A binder at this site has to cover greasy side chains while living with the charged ones beside them. The target is an ADF-H domain-containing protein from Bilateria, and the site combines a helix bearing leucine, methionine and glutamate with nearby loops, some hydrophobic and some charged. The binder is a 113-residue nanobody. Every structure and binding outcome here is a computer prediction, and none has been measured.

Target sequence: MSGNVNICEITDEVKQLLKDFRFRKVKDTAALILKVDREKQQIILDEQLDDTSIESLQENLPSHQPRFVVLSYKQEHKDGRISYPLCFIFLTPQDSHPELQLMYAGSKLALQKEADLSRAYEIRELDDFTEEWLLGKLGN

Starting nanobody: QVQLQESGGGLVQAGGSLRLSCAASGNEKYLKLIGWYRQAPGKEREFVAAILVNGMTLYADSVKGRFTISRDNAKNTVYLQMNSLKPEDTAVYYCASGSGKYWGQGTQVTVSS

Predicted complex (target, then binder):
Amino acid sequence: MSGNVNICEITDEVKQLLKDFRFRKVKDTAALILKVDREKQQIILDEQLDDTSIESLQENLPSHQPRFVVLSYKQEHKDGRISYPLCFIFLTPQDSHPELQLMYAGSKLALQKEADLSRAYEIRELDDFTEEWLLGKLGN
Amino acid sequence: QVQLQESGGGLVQAGGSLRLSCAASGNEKYLKLIGWYRQAPGKEREFVAAILVNGMTLYADSVKGRFTISRDNAKNTVYLQMNSLKPEDTAVYYCASGSGKYWGQGTQVTVSS
Repeated sequence: MSGNVNICEITDEVKQLLKDFRFRKVKDTAALILKVDREKQQIILDEQLDDTSIESLQENLPSHQPRFVVLSYKQEHKDGRISYPLCFIFLTPQDSHPELQLMYAGSKLALQKEADLSRAYEIRELDDFTEEWLLGKLGN
Repeated sequence: QVQLQESGGGLVQAGGSLRLSCAASGNEKYLKLIGWYRQAPGKEREFVAAILVNGMTLYADSVKGRFTISRDNAKNTVYLQMNSLKPEDTAVYYCASGSGKYWGQGTQVTVSS
């Protein structure tokens, strides 16, 4: 019934970045950090990180505002195999401003569909966003 | 452009109820998220409740269980049902778009002991 109403416009720039990111061939850990521009009601790029780590990504995220993170994680398995799972991560700190909490929550499904990602995870506090947490979600 | 018009404020005894209305018109892009805020004399404006066009809601802790926000999308109207009113609920109540760009004029709610 209500699932087709977009709360925030996904800009053409972000749509193109998501497409490029999904078909990216570089074998590293990389991320798109996306934010809501409250005044324009748009989802825009906050930052693009190439050849990064989960620790560095965490340092680029705010403690008291929500963000969406589209992540390609270079996962080295115990058997020596390397994979690059794509993850959609919704950071939603509980002390974020209420308007932003609703705008992000209402935009999550539309953005996840645009990114075409099935691995989706939610984090309520930035301090919980660690490599150990991520590996626990992905499995070994 | 967007116009927001509050109504339904007034004087009520503690324990009573009021229903505020926010009639909205204009660019529907900015009407997808509507919130209620309030400001008591000498205090900063504070969040009360908000509702998305899809019915998702959020409430301030101080009003949970007593206030209910709802919307009629056919009429572009958002309602705030306020029950079990207390003197500390006395304030000017404003509706606003989620962008923060458009605000109504406010409606006075006064709760007497």

Numbering runs sequentially along each chain, not by an antibody scheme. In the starting model, the binder's Leu33, Leu52, Met56 and Leu58 gather around target Leu102, while its CDR3 loop lies by target Arg38, Glu39 and Gln41.

## Round 1: positions 29 and 54

Problem: How does K29S + N54Y alter the predicted interaction with the target?

Solution: It is diminished, so the starting design remains the running best. In CDR1, Ser29 keeps a backbone hydrogen bond to target Gln41 but loses the one Lys29 makes to the backbone of target Lys40. In CDR2, Asn54 has no stable contact, whereas Tyr54 lies against target Val5 and Ile7 and hydrogen-bonds to the Gly106 backbone. Binder Ser99 also gains a backbone bond to target Arg38. Losing lysine's reach may outweigh these gains, but neither change is tested alone.

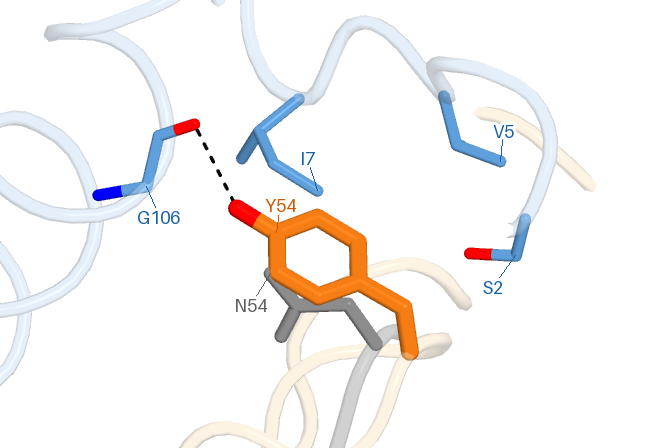
N54Y near target Ser2, Val5, Ile7 and Gly106, with the old side chain in gray, the new one in orange and target residues in blue. Dashes in these pictures mark polar contacts in a single prediction; the text follows the consensus of the predictions, so the two can differ.

## Round 2: positions 54 and 56

Problem: Is N54H + M56V a predicted improvement or regression over the running best?

Solution: A regression, and it is dropped. His54 picks up target Val5, but where Met56 rests on target Leu102 and Ala105, Val56 only grazes Leu102. Valine is plausibly too short to cover this part of the helix, though histidine may share the blame.

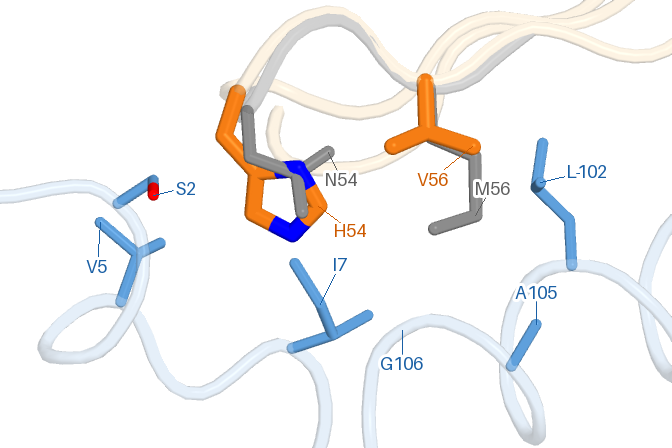
N54H + M56V near target Val5, Ile7, Leu102 and Ala105.

## Round 3: positions 53 and 56

Problem: Does V53Y + M56R reduce predicted binding?

Solution: Yes, and the pair is discarded. Val53 sits against target Val5, which the larger Tyr53 hardly reaches. Arg56 retains methionine's contacts with target Leu102 and Ala105 but brings a charge to a nonpolar patch. Binder Leu33 gains target Ile7 while binder Leu52 loses Leu102, suggesting a disturbed hydrophobic cluster.

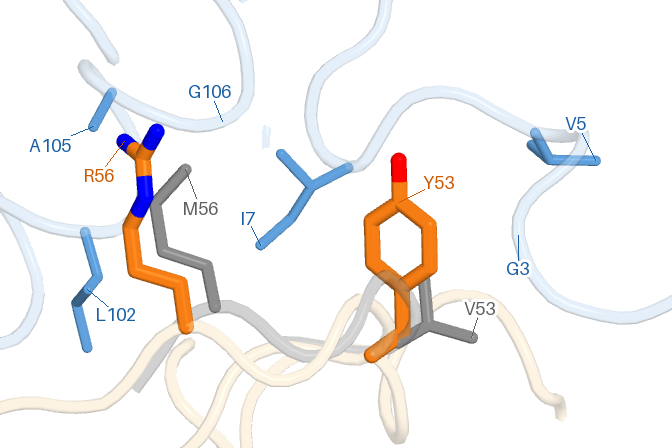
V53Y + M56R near target Val5, Ile7, Leu102 and Ala105.

## Round 4: position 33

Problem: How does L33D change predicted affinity?

Solution: It lowers it sharply and is not kept. Leu33, in CDR1, nestles against target Leu102 and Met103. With aspartate, no reliable bound arrangement emerges, so there are no new contacts to read. The likely cause is a carboxylate forced into a greasy site, close to the like charge of target Glu99.

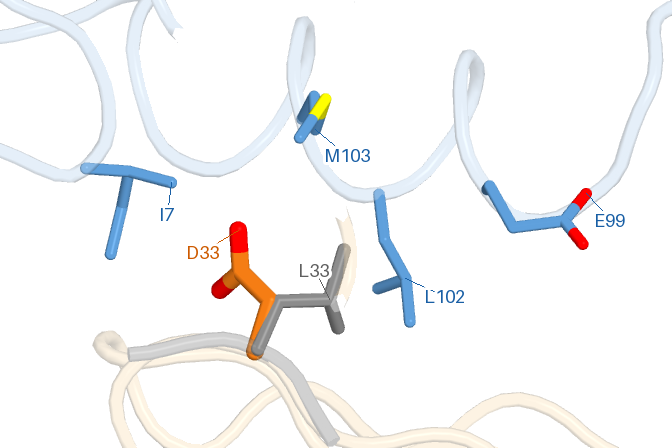
L33D laid onto the earlier design's pose, beside target Ile7, Glu99, Leu102 and Met103.

## Round 5: position 99

Problem: What does S99T do to the modelled interaction?

Solution: It enhances it, and this variant becomes the running best. Ser99, in CDR3, touches target Glu39 and Gln41, while Thr99 touches only Gln41. The contacts do not explain the gain, though threonine's branched side chain may steady the loop.

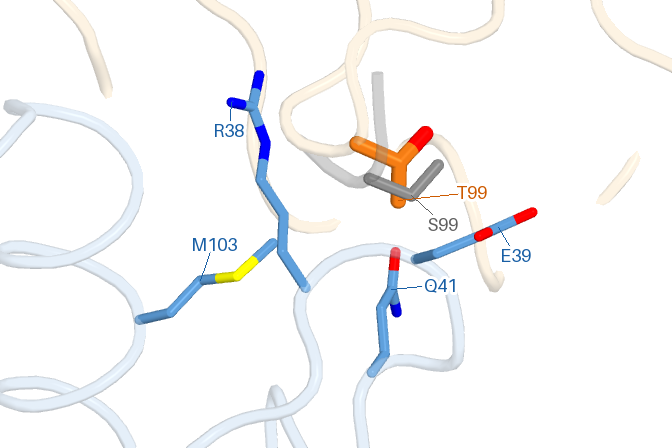
S99T near target Arg38, Glu39, Gln41 and Met103.

## Round 6: position 98

Problem: In predicted binding, is G98A a step forward or back?

Solution: A step back, so the binder keeps Gly98. Both residues make a backbone hydrogen bond to target Arg38, leaving no lost contact to blame. CDR3 may need the conformational freedom of glycine, or lack room for a methyl group.

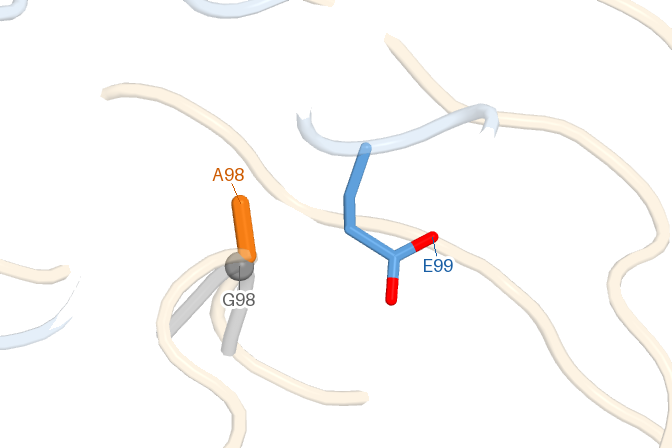
G98A near target Glu99.

## Round 7: positions 33 and 58

Problem: Does L33I + L58F weaken predicted binding?

Solution: Yes, greatly, and both changes are dropped. Ile33 keeps target Met103 but trades Leu102 for Ile7. In CDR2, Leu58 covers target Pro98, Gln101 and Leu102, whereas Phe58 misses Gln101. Binder Val53 also leaves target Val5. Both replacements are hydrophobic, so shape seems to matter as well as greasiness, although the faulty position is uncertain.

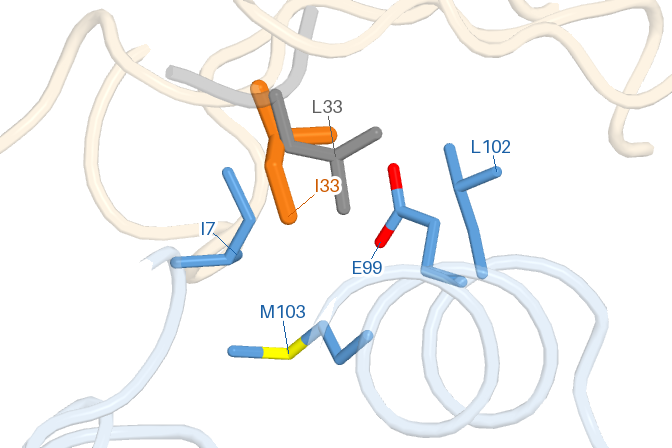
L33I near target Ile7, Glu99, Leu102 and Met103.

## Round 8: positions 58 and 100

Problem: How does L58D + G100P affect expected affinity?

Solution: It lowers it steeply, and the running best stands. Asp58 loses target Gln101 and sets a charge against the nonpolar Pro98 and Leu102. Binder Gly100 skims target Arg38, and Pro100 skims both Arg38 and Glu99. Nearby, binder Gly98 loses its backbone bond to Arg38, and binder Thr99 shifts from target Gln41 to Arg38. Either a poorly solvated charge or a loop reshaped by proline could be responsible.

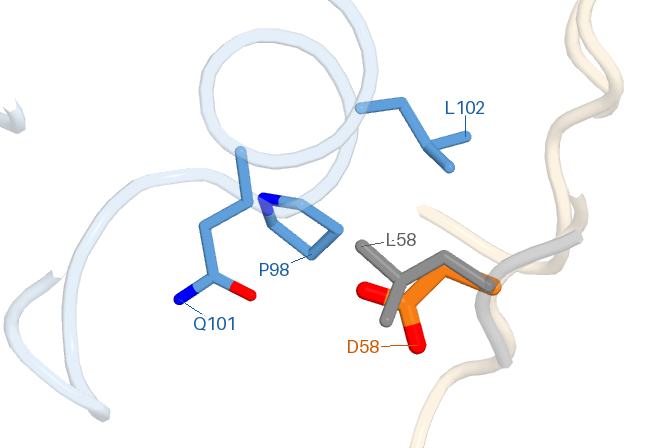
L58D near target Pro98, Gln101 and Leu102.

## Round 9: positions 57 and 99

Problem: How does T57N + T99F alter the predicted interaction?

Solution: It is enhanced, and the pair enters the running best. Position 57, in CDR2, only brushes target Leu102 before and after. Phe99 exchanges threonine's contact with target Gln41 for Arg38, Glu99 and Met103. The gain comes despite binder Val53 losing target Val5 and binder Gly98 losing its bond to Arg38. A ring lying against methionine and the aliphatic stems of charged residues is a plausible explanation, but Asn57 may contribute.

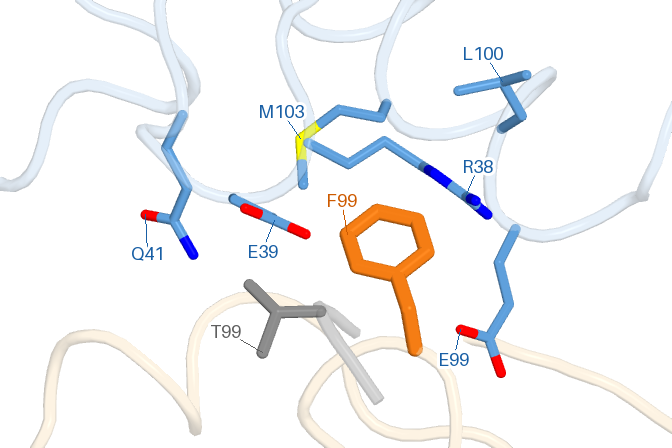
T99F among target Arg38, Glu39, Gln41, Glu99, Leu100 and Met103.

## Round 10: position 58

Problem: Is L58Q a predicted improvement or regression?

Solution: Neither; it performs on par, and Leu58 stays. In the running best, Leu58 now contacts only target Pro98, while Gln58 reaches Leu102 too. Binder Met56 loses Leu102, but binder Lys29 and Val53 gain target Lys40 and Val5, respectively. Glutamine's uncharged, flexible side chain apparently packs well enough to stand in for leucine.

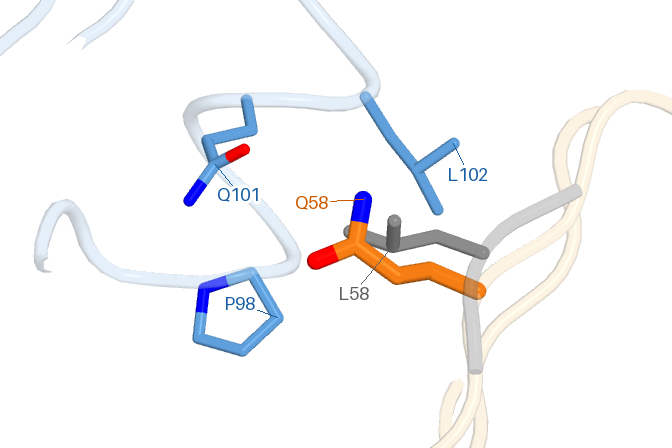
L58Q near target Pro98, Gln101 and Leu102.

## Round 11: positions 54 and 57

Problem: Does N54F + N57I reduce modelled binding?

Solution: Yes, so both asparagines remain. Asn54 makes glancing contact with target Ile7, whereas Phe54 spreads over Val5, Ile7 and Gly106. Ile57, like Asn57, scarcely meets target Leu102. The added contacts do not explain the decline. Tyrosine, histidine and phenylalanine at position 54 have each appeared in a losing pair, which hints that rings suit it poorly.

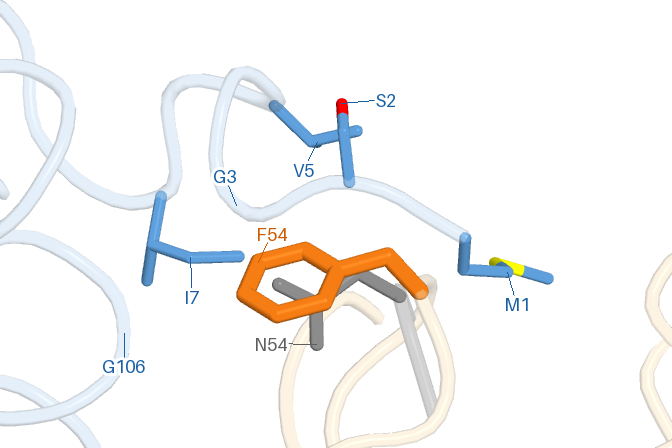
N54F near target Val5, Ile7 and Gly106.

## Round 12: positions 99 and 101

Problem: How does F99L + K101T change predicted affinity?

Solution: It lowers it, and neither change is kept. Leu99 meets the same target residues as Phe99, namely Arg38, Glu99 and Met103, while neither Lys101 nor Thr101 holds a lasting contact. Leucine may fill the space less fully, or removing the CDR3 lysine may cost some attraction to nearby target glutamates.

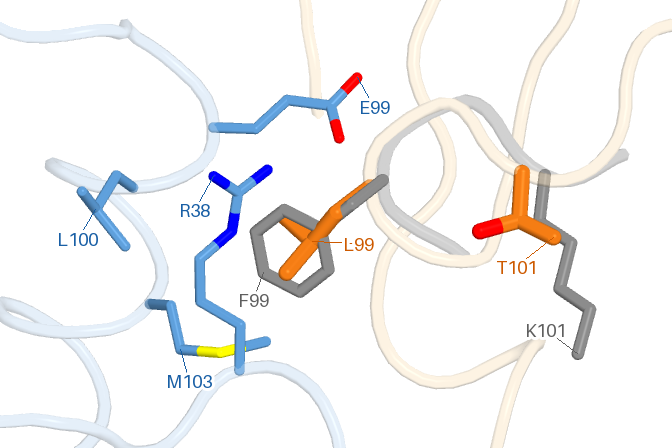
F99L + K101T near target Arg38, Glu99, Leu100 and Met103.

## Round 13: position 28

Problem: What does E28K do to the predicted interaction?

Solution: It leaves it essentially unaltered, and Glu28 stays. Neither side chain at this CDR1 position engages the target consistently, which probably explains why reversing the charge matters so little.

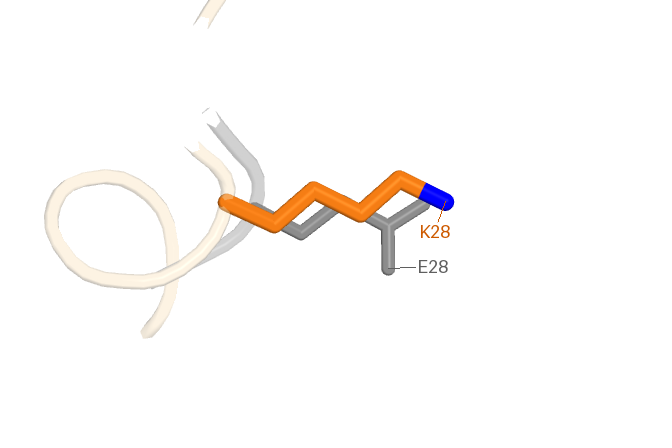
E28K, with no target residue close enough to be drawn.

## Round 14: positions 32 and 33

Problem: Is K32I + L33Y a predicted improvement or regression?

Solution: An improvement, and it becomes the running best. Lys32 hydrogen-bonds to the backbone of target Asn6 and Ile7, whereas Ile32 packs against Ile7 and Met103. Tyr33 keeps leucine's contacts with target Glu99 and Leu102 but gives up Met103. Binder Phe99 gains a backbone hydrogen bond to Glu99 as framework Tyr37 loses its own bond to that residue. The two CDR1 changes may be complementary, with isoleucine covering the methionine that tyrosine leaves.

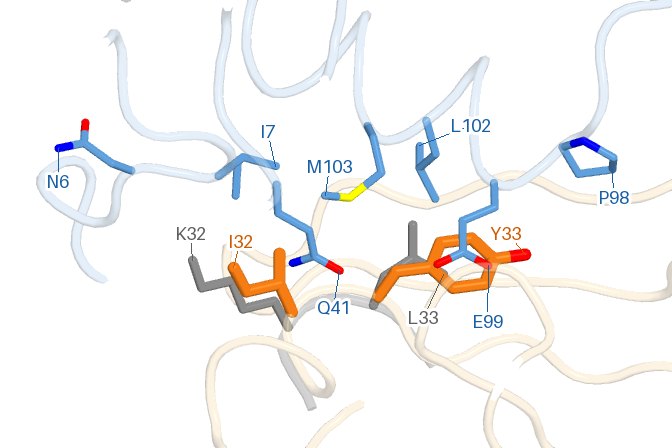
K32I + L33Y near target Asn6, Ile7, Glu99, Leu102 and Met103.

## Round 15: positions 33 and 99

Problem: Does Y33L + F99L reduce predicted binding?

Solution: Yes, and both aromatic residues stay. Leu33 regains target Met103, but binder Ile32 loses it. Phe99 by now spans target Arg38, Gln41, Glu99, Leu100 and Met103, while Leu99 keeps only Arg38 and Glu99 and lacks the backbone bond. Binder Tyr37 again packs against and hydrogen-bonds to target Glu99, apparently without compensating. As in round 12, the result is consistent with a preference for phenylalanine at position 99 but does not isolate it.

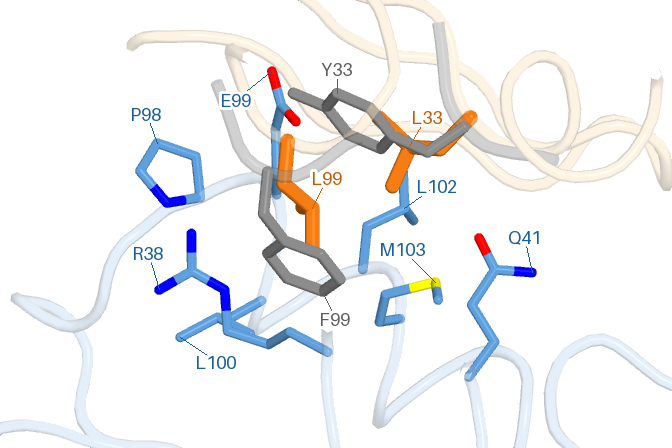
Y33L + F99L near target Arg38, Gln41, Glu99, Leu100, Leu102 and Met103.

## What the target wants

The best design overall comes from round 14 and carries K32I + L33Y + T57N + S99F relative to the start. It is predicted to bind far better than the starting nanobody, with a confidently modelled interface.

Final nanobody: QVQLQESGGGLVQAGGSLRLSCAASGNEKYLIYIGWYRQAPGKEREFVAAILVNGMNLYADSVKGRFTISRDNAKNTVYLQMNSLKPEDTAVYYCASGFGKYWGQGTQVTVSS

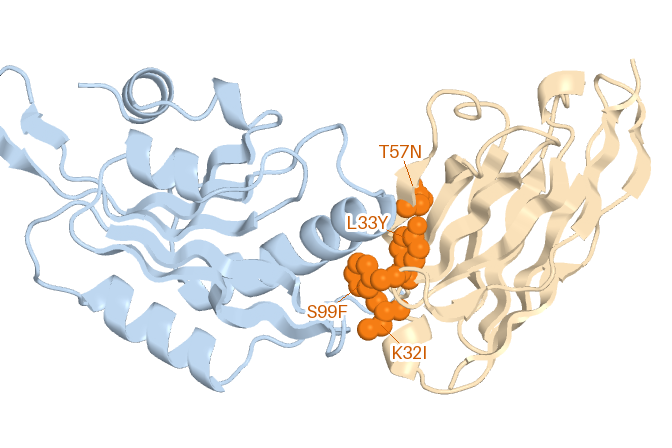
The whole final complex, with the target in pale blue, the binder in pale orange and side chains that differ from the start as orange spheres.

The predictions favor well-fitted, largely hydrophobic cover over the target's helix and Ile7. Binder Ile32 bridges target Ile7 and Met103, Tyr33 lies on Glu99 and Leu102, and Phe99 stretches from Arg38 and Gln41 to the helix. Binder Leu52, the long, uncharged Met56 and Leu58 surround target Leu102, with glutamine tolerated at 58, and framework Phe47 covers target Pro98. On the polar side, binder Lys29 makes a backbone hydrogen bond to target Gln41, and binder Lys101 forms a salt bridge with target Glu39 whose worth is not tested separately.

The clearest things to avoid in the binder are aspartate at 33 and even the small step from glycine to alanine at 98. On weaker evidence from paired changes, the predictions also disfavor rings at 53 or 54, valine or arginine at 56, isoleucine at 33, aspartate or phenylalanine at 58, leucine in place of Phe99, and proline at 100.